# Editing a minibinder against a bacterial helix-turn-helix regulator

The target is a bacterial transcriptional regulator of the helix-turn-helix family, possibly one domain of a larger protein. The binder is a helical miniprotein of 90 residues.

Target sequence: MPKEEILYDLAELFKVFGDSTRIKILWALDASEMCVCDIAALLNMSQSAISHQLRVLKQAKLVKNRKEGKVVYYSLDDDHVRQIFDQGLAHIYEGW

Starting binder: PKTVEELAEKAAERIAERLPEEAEHPARIALVIARSKMRRRGSDDLEDFLRELKKQARRIASRYGDGSLGRLMAESMRKVIEIAEEVERQ

Here is the predicted structure of the unmutated complex.
């Protein structure tokens, strides 16, 4: 069995995934990188609400950003995050 | 349509008419990104917008494999490209 600290961190990671708004943001970023305004327009939510959720996701290392001029683009942090999301979604679609 | 925004609204309407709800949201991603890229270029060139829309649809479709999710995304993006090509011919 992994160390207790590792299992605790894994549990905390899945708690960050377990929010309906954050899952929608991750779904959008799984398809393409986007800035806050694009995500807000896609999800019909305020930019401030999306920005708040992106900060939570970034702190959990689920998303990263880059600057291009005055625009900040968000994307999934790495391939492992994408794989976790894709496999979870694929599992759900198998029941459809 | 005389502007990219007007064309994007027309394309969104056609997407909603032709795609089931579960496929409409993926199609809207391509549209949102294409609009955003044209806005950042400061361009209202309608042909460049349609070219960008098709480019984004192809790029998004290429991210997914052959499973149920991949088939949904590929079908959604194929319809986006069809709509863009229909508008080009008009």
């Amino acid at each position: 069995m992994p160390k207790e600290e590792i299992l605790y961190d894994l549990a905390e990671l899945f708690k960050v995934f377990g929010d309906s708004t954050r899952i929608k943001i991750l779904w959008a970023l799984d398809a393409s990188e986007m800035c806050v305004c694009d995500i807000a327009a896609l999800l019909n939510m305020s930019q401030s609400a999306i920005s708040h959720q992106l900060r939570v996701l970034k702190q959990a290392k689920l998303v990263k950003n880059r600057k291009e001029g005055k625009v900040v683009y968000y994307s999934l942090d790495d391939d492992h995050v994408r794989q976790i999301f894709d496999q979870g979604l694929a599992h759900i679609y198998e029941g459809w | 349509p005389k502007t990219v925004e007007e064309l994007a609204e027309k394309a969104a309407e056609r997407i909603a008419e032709r795609l089931p709800e579960e496929a409409e949201h993926p199609a809207r991603i391509a549209l949102v990104i294409a609009r955003s890229k044209m806005r950042r270029r400061g361009s209202d060139d309608l042909e460049d917008f349609l070219r960008e829309l098709k480019k984004q649809a192809r790029r998004i479709a290429s991210r997914y494999g052959d499973g149920s999710l991949g088939r949904l995304m590929a079908e959604s993006m194929r319809k986006v490209i069809e709509i863009a090509e229909e508008v080009e011919r008009q």

The target's site combines nonpolar and aromatic residues (W27, A31, M34, L42, Y73, L89, Y93) with charged ones (D30, D38, E68, R82). Binder helix 2 runs past target W27, L42 and D38, helix 3 meets target D30 to S32, and helix 4 lies against target L89 and Y93. All structures here are modeled, and the effects on binding are estimates that no experiment has tested.

Every edit is to the binder, and each candidate is compared with the working design, the best one so far.

## I60V, R63E and Y64R

These edits yield a binder predicted to grip the target far less firmly. Originally, binder R63 hydrogen-bonds to the backbone of target D30 and A31, binder Y64 bonds to D30, and I60 grazes A31. The candidate cannot be placed reliably, so its contacts are unknown. One possible problem is that glutamate brings negative charge near target D30 and cannot donate arginine's hydrogen bonds.

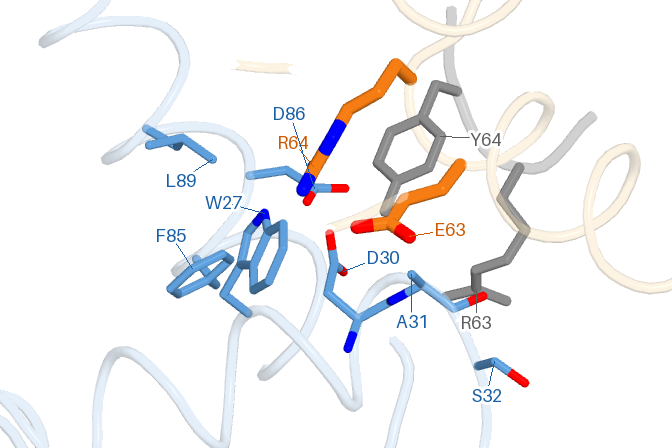
R63E and Y64R, laid onto the earlier pose, near target D30 and A31, with old side chains gray, new ones orange and target residues blue. These views use one predicted model apiece and draw its polar contacts as dashes; only those that persist from model to model count as bonds in the text.

## V32I, R40K and Y64F

If these edits were made, predicted binding would be severely compromised. Binder V32 starts against target D38, R40 bonds to target Y73, and Y64 bonds to target D30. Again no trustworthy arrangement emerges. The substitutions look conservative, but phenylalanine lacks tyrosine's hydroxyl, and lysine is shorter than arginine, with fewer hydrogen-bond donors.

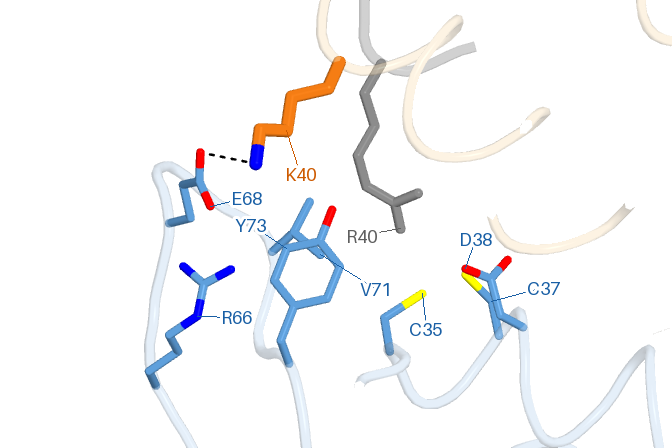
R40K near target E68, V71 and Y73.

## K2S, H25L and L69V

Following these edits, the modeled complex shows improved binding. Binder H25 touches target W27, whereas L25 reaches both W27 and L42, a nonpolar pair that plausibly suits leucine. V69 keeps the contacts with target L89 and Y93, and position 2 makes no lasting contact. The credit cannot be divided, and all three edits enter the working design.

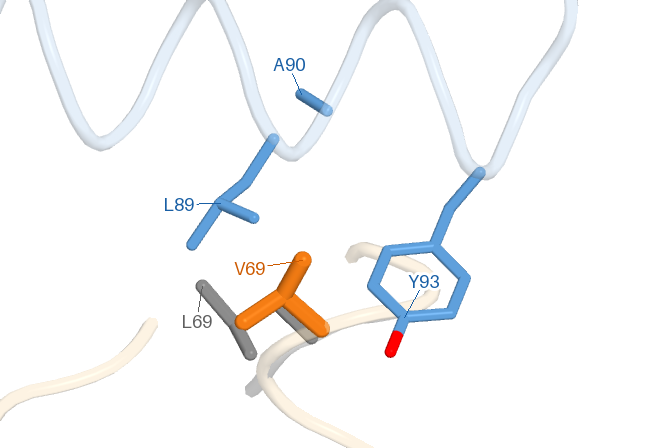
L69V beside target L89, A90 and Y93.

## S68G

S68G yields a binder predicted to grip more firmly. Glycine gives up the serine's contact with target Y93, yet binder R28 now rests against target L42, V32 against A41 and I60 against S32, while a few other contacts lapse. Removing this helix 4 side chain may let the binder settle differently. The edit is carried forward.

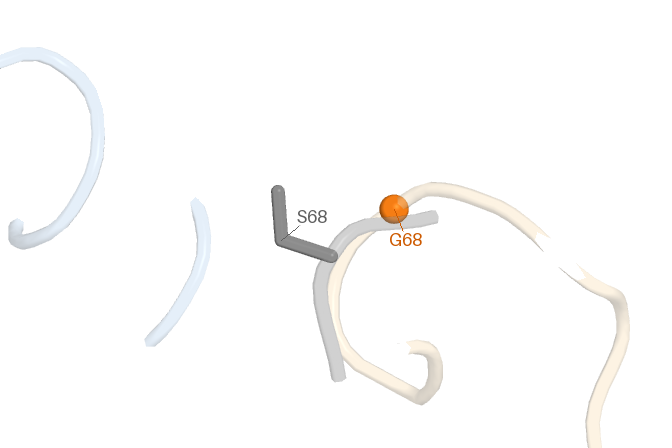
S68G, with the old binder laid onto the new pose and no target residue close enough to draw.

## A12M and M77T

With these edits, binding would probably be compromised. Neither position, in helices 1 and 4, holds a target contact before or after, but the binder shifts. Its R59 loses a hydrogen bond to target S32, while R39 gains a salt bridge to target D38. The cause is presumably indirect, and the working design stands.

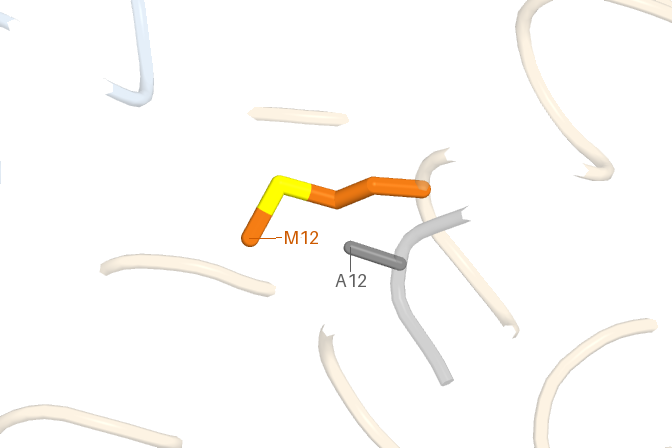
A12M, with the old binder laid onto the new pose and no target residue nearby.

## A23E, R28A and L53A

Following these edits, predicted binding is badly impaired. Binder R28 lies against target L42 and bonds to its backbone, whereas alanine hardly reaches it. Positions 23 and 53 make no steady target contact, though shrinking L53 could loosen the binder's own fold. The visible loss is not necessarily the costly one.

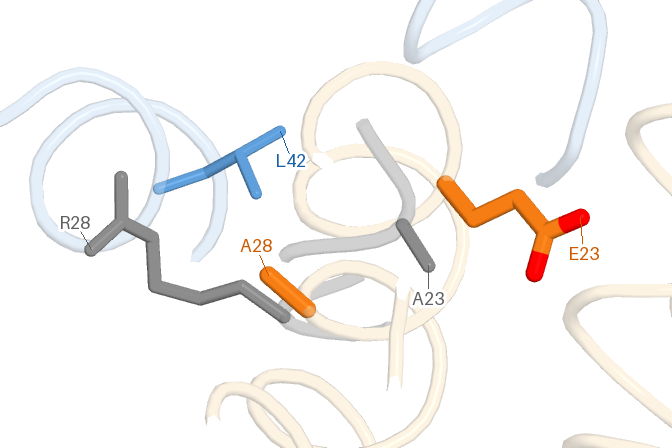
R28A and A23E, with target L42.

## A12M, R28A and R63K

This set yields a binder expected to grip about as firmly, and it is not adopted. A28 again loses the bond to target L42, K63 drops arginine's bonds to the backbone of target D30 and A31, and M12 makes no contact. R28A is evidently tolerable in this company, which turns suspicion in the previous candidate toward L53A or A23E.

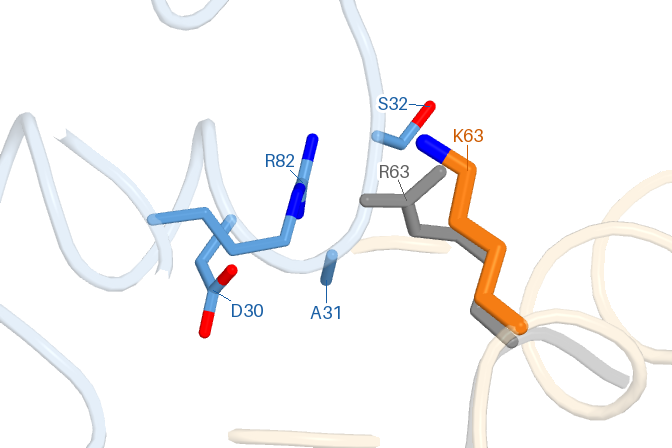
R63K near target D30, A31 and R82.

## R28Q, I33M and K37R

If these edits were made, binding would probably suffer. Binder Q28 only brushes target L42, M33 keeps isoleucine's contact with target M34, and R37 loses a faint touch on target Y73. Binder I60 and R40 also leave target S32 and V71, so the cost may be spread over several small losses.

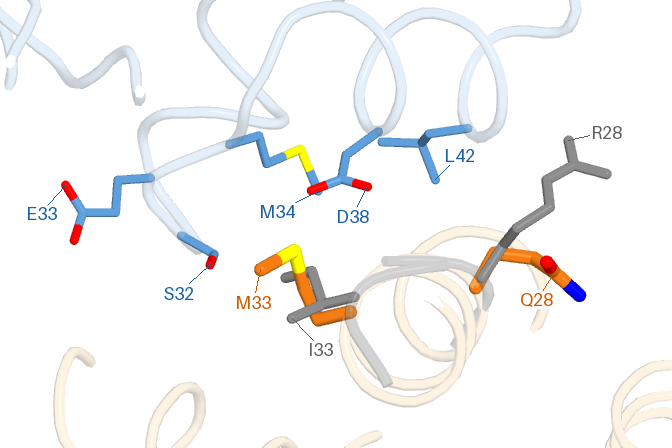
I33M and R28Q near target M34 and L42.

## L25A, V32M and R40G

Following these edits, the model shows greatly impaired binding. Binder A25 loses target L42 and scarcely meets W27, and G40 abandons target V71. M32 trades target A41 for M34 and L42, but binder P26 and I33 lose their contacts. Helix 2 appears to give up more than the longer methionine supplies.

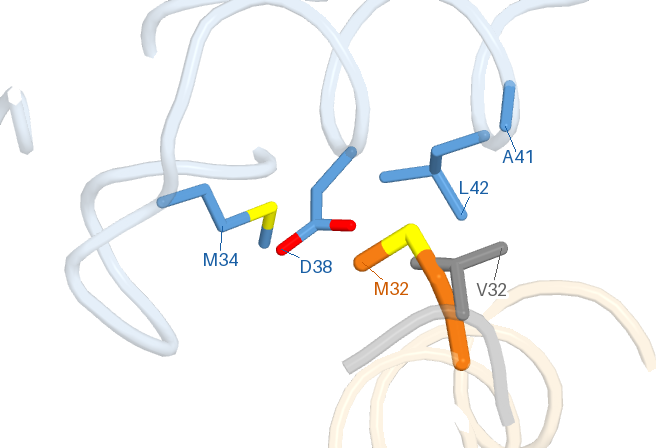
V32M among target M34, D38, A41 and L42.

## R63W, Y64F and V69I

These edits yield a binder predicted to grip much less firmly. Binder W63 and F64 both reach target W27, but the hydrogen bonds to target D30 and A31 disappear. I69 keeps target Y93 and gains W96 while leaving D86, L89 and A90, and the whole binder shifts. Aromatic contact seems a poor substitute for polar bonds here.

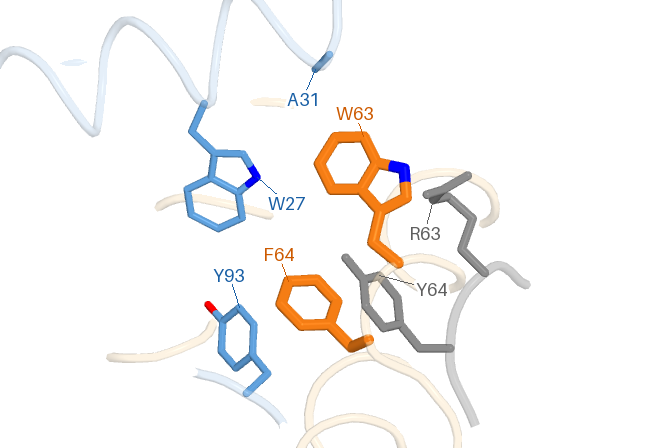
R63W and Y64F near target W27, A31 and Y93, with the old binder laid onto the new pose.

## P26R, I29M and R63V

With these edits, binding would probably be heavily compromised. Binder R26 keeps proline's contact with target W27 and adds a backbone hydrogen bond, while M29 leaves W27 and spreads toward target A31 and M34. However, V63 cannot bond to the target backbone, and binder Y64 loses target D30. The new contacts apparently fail to compensate.

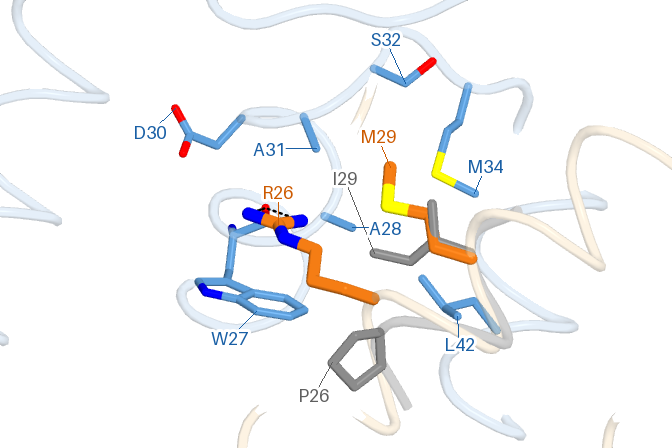
I29M and P26R near target W27, A31, M34 and L42.

## R63K and E88A

Following these edits, the complex shows improved predicted binding. Binder K63 lets go of target A31 but this time keeps the bond to the D30 backbone, still near the like charge of target R82. Position 88 makes no contact. Elsewhere, binder E22 gains target W96, L25 gains K24 and I29 gains A28, as some other contacts fade. Both edits join the working design, though neither is isolated as the cause.

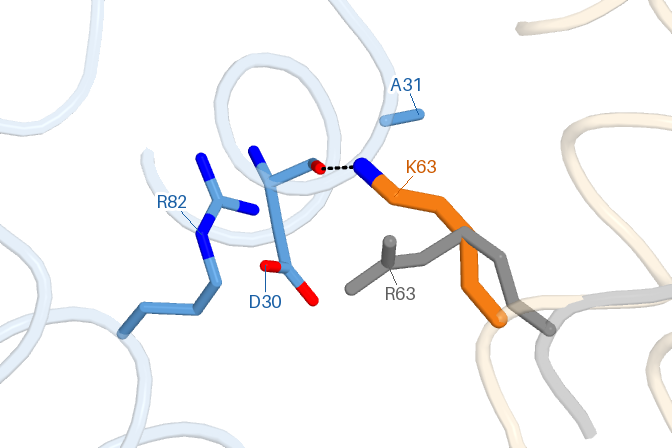
R63K near target D30, A31 and R82, with the old binder laid onto the new pose.

## E22H, R28E and I33L

This combination yields a binder expected to grip far less firmly. Binder H22 loses target W96, and L33 moves from target A31 and S32 to M34. E28 cannot donate arginine's bonds to the backbone of target A41 and L42. The salt bridge from binder R39 to target D38 also goes, so several losses may contribute.

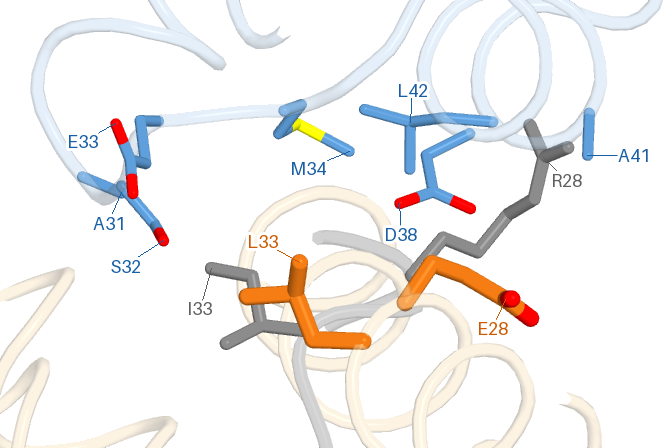
I33L and R28E near target A31, S32, M34 and L42.

## P26V, S36K and R40I

If these edits were made, predicted binding would fall sharply. Binder V26 still touches target W27, and K36 turns serine's hydrogen bond with target D38 into a salt bridge. But I40 forfeits arginine's salt bridge to target E68 and its bond to Y73. A nonpolar side chain probably suits that polar corner poorly.

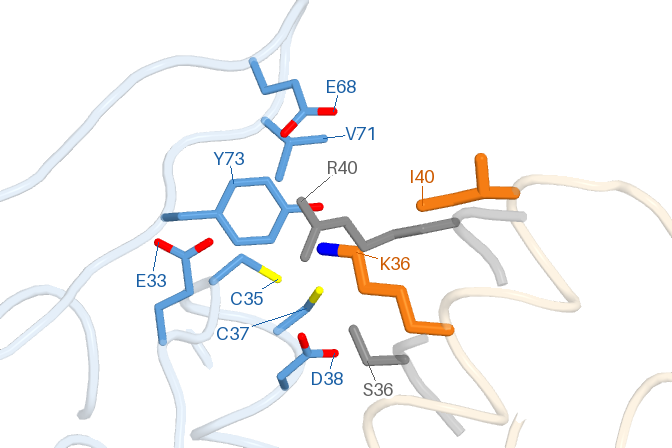
S36K and R40I near target D38, E68 and Y73.

## R28M, K63E and L72F

Following these edits, modeled binding is strongly impaired. Binder M28 and E63 lose the bonds to the target backbone at A41, L42 and D30, and F72 loses leucine's contact with target Y93. Binder Y64 also releases D30. Glutamate removes the like-charge pairing with target R82, but that relief appears insufficient.

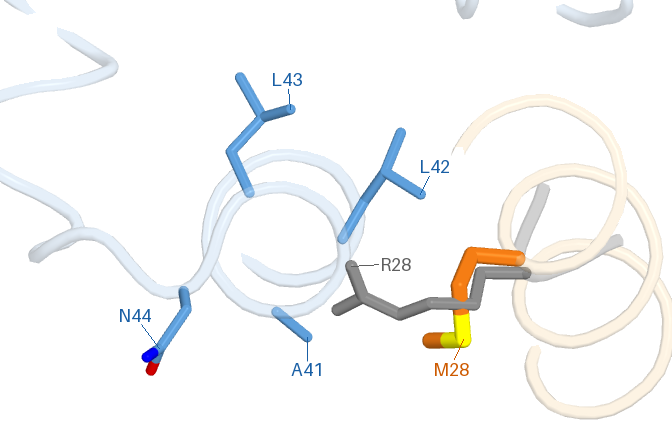
R28M near target A41 and L42.

## R28E, R40Y and V69G

These edits yield a binder predicted to grip far less firmly, with no dependable placement on the target. They remove the side chains that engage target A41 and L42, E68 and Y73, and L89 and Y93, respectively. Disturbing such separate patches together may leave too little to orient the binder.

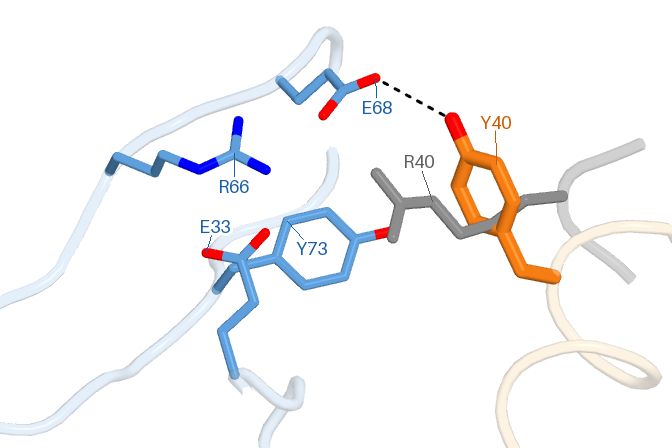
R40Y near target E33, R66, E68 and Y73.

## E9Q, L53A and D66S

With these edits, binding would probably be severely compromised. None of these positions holds a target contact, and only the bond from binder R71 to the backbone of target W96 is lost, which hardly explains the drop. L53A has now appeared in two large declines, suggesting that this leucine supports the binder's fold.

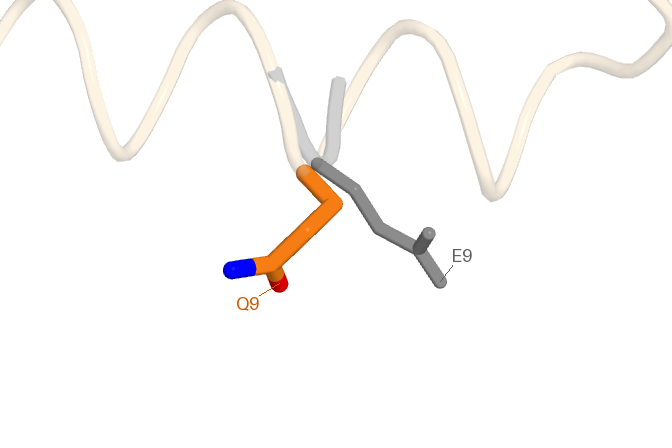
E9Q, with no target residue close enough to draw.

## A12M, E13Q and K37Q

Following these edits, the modeled complex shows improved binding, and all three are kept. These positions in helices 1 and 2 have no steady target contact before or after, so contacts do not explain the gain. A12M has also accompanied weaker and unchanged predictions, and cannot take the credit alone.

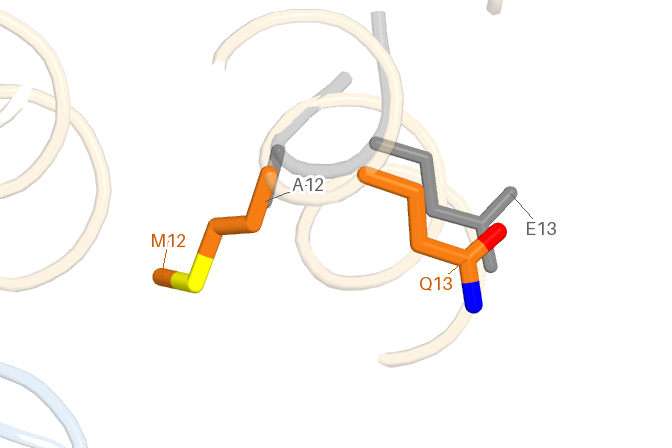
A12M and E13Q, with no target residue nearby.

## I33A and I60V

This pair yields a binder predicted to grip much less firmly. Both binder isoleucines touch target A31, and neither smaller replacement does. Binder K63 gains salt bridges to target D30 and D86 but loses its backbone bond, and R40 loses its bond to target Y73. The isoleucines' bulk may help seat helices 2 and 3.

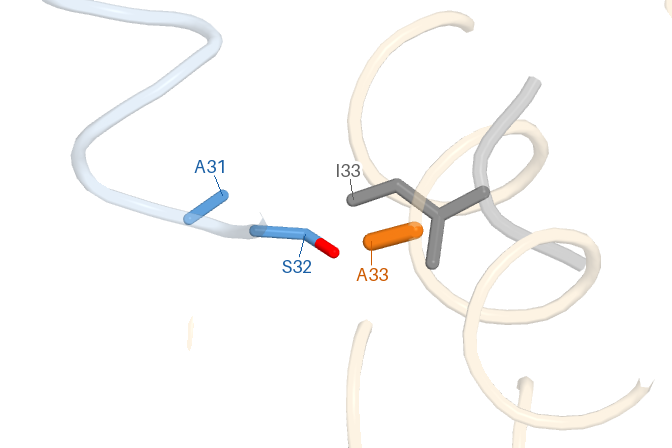
I33A beside target A31 and S32.

## What the target asks of a binder

The best design carries K2S, A12M, E13Q, H25L, K37Q, R63K, S68G, L69V and E88A. It is predicted to bind far better than the start, with a confidently modeled interface.

Final binder: PSTVEELAEKAMQRIAERLPEEAELPARIALVIARSQMRRRGSDDLEDFLRELKKQARRIASKYGDGGVGRLMAESMRKVIEIAEEVARQ

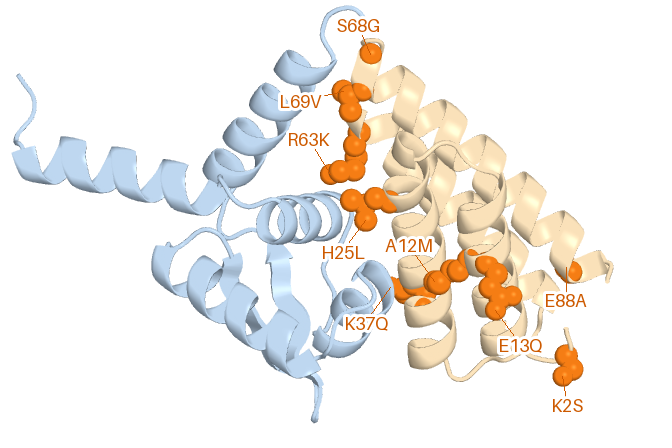
The final complex, with the target pale blue, the binder pale orange and changed side chains as orange spheres.

The predictions favor a nonpolar face on binder helix 2, with L25, P26, I29 and V32 covering target W27, M34 and L42, while binder I33 and I60 flank target A31. On helix 4, they favor V69 and L72 against target Y93, with glycine at 68, the only edit tested alone.

Around this face, they favor hydrogen-bond donors and positive charge. Binder R35, S36 and R39 meet target D38, and binder R40 engages target E33, E68 and Y73. Binder K63 and Y64 hold target D30. Binder R28 bonds to the backbone of target A41 and L42, although one candidate tolerates alanine there.

The predictions disfavor replacing binder R40 or Y64, placing acidic or nonpolar residues at 63, and shrinking I33, I60 or L53. Because these edits come in groups, each warning is an inference from the pattern across candidates.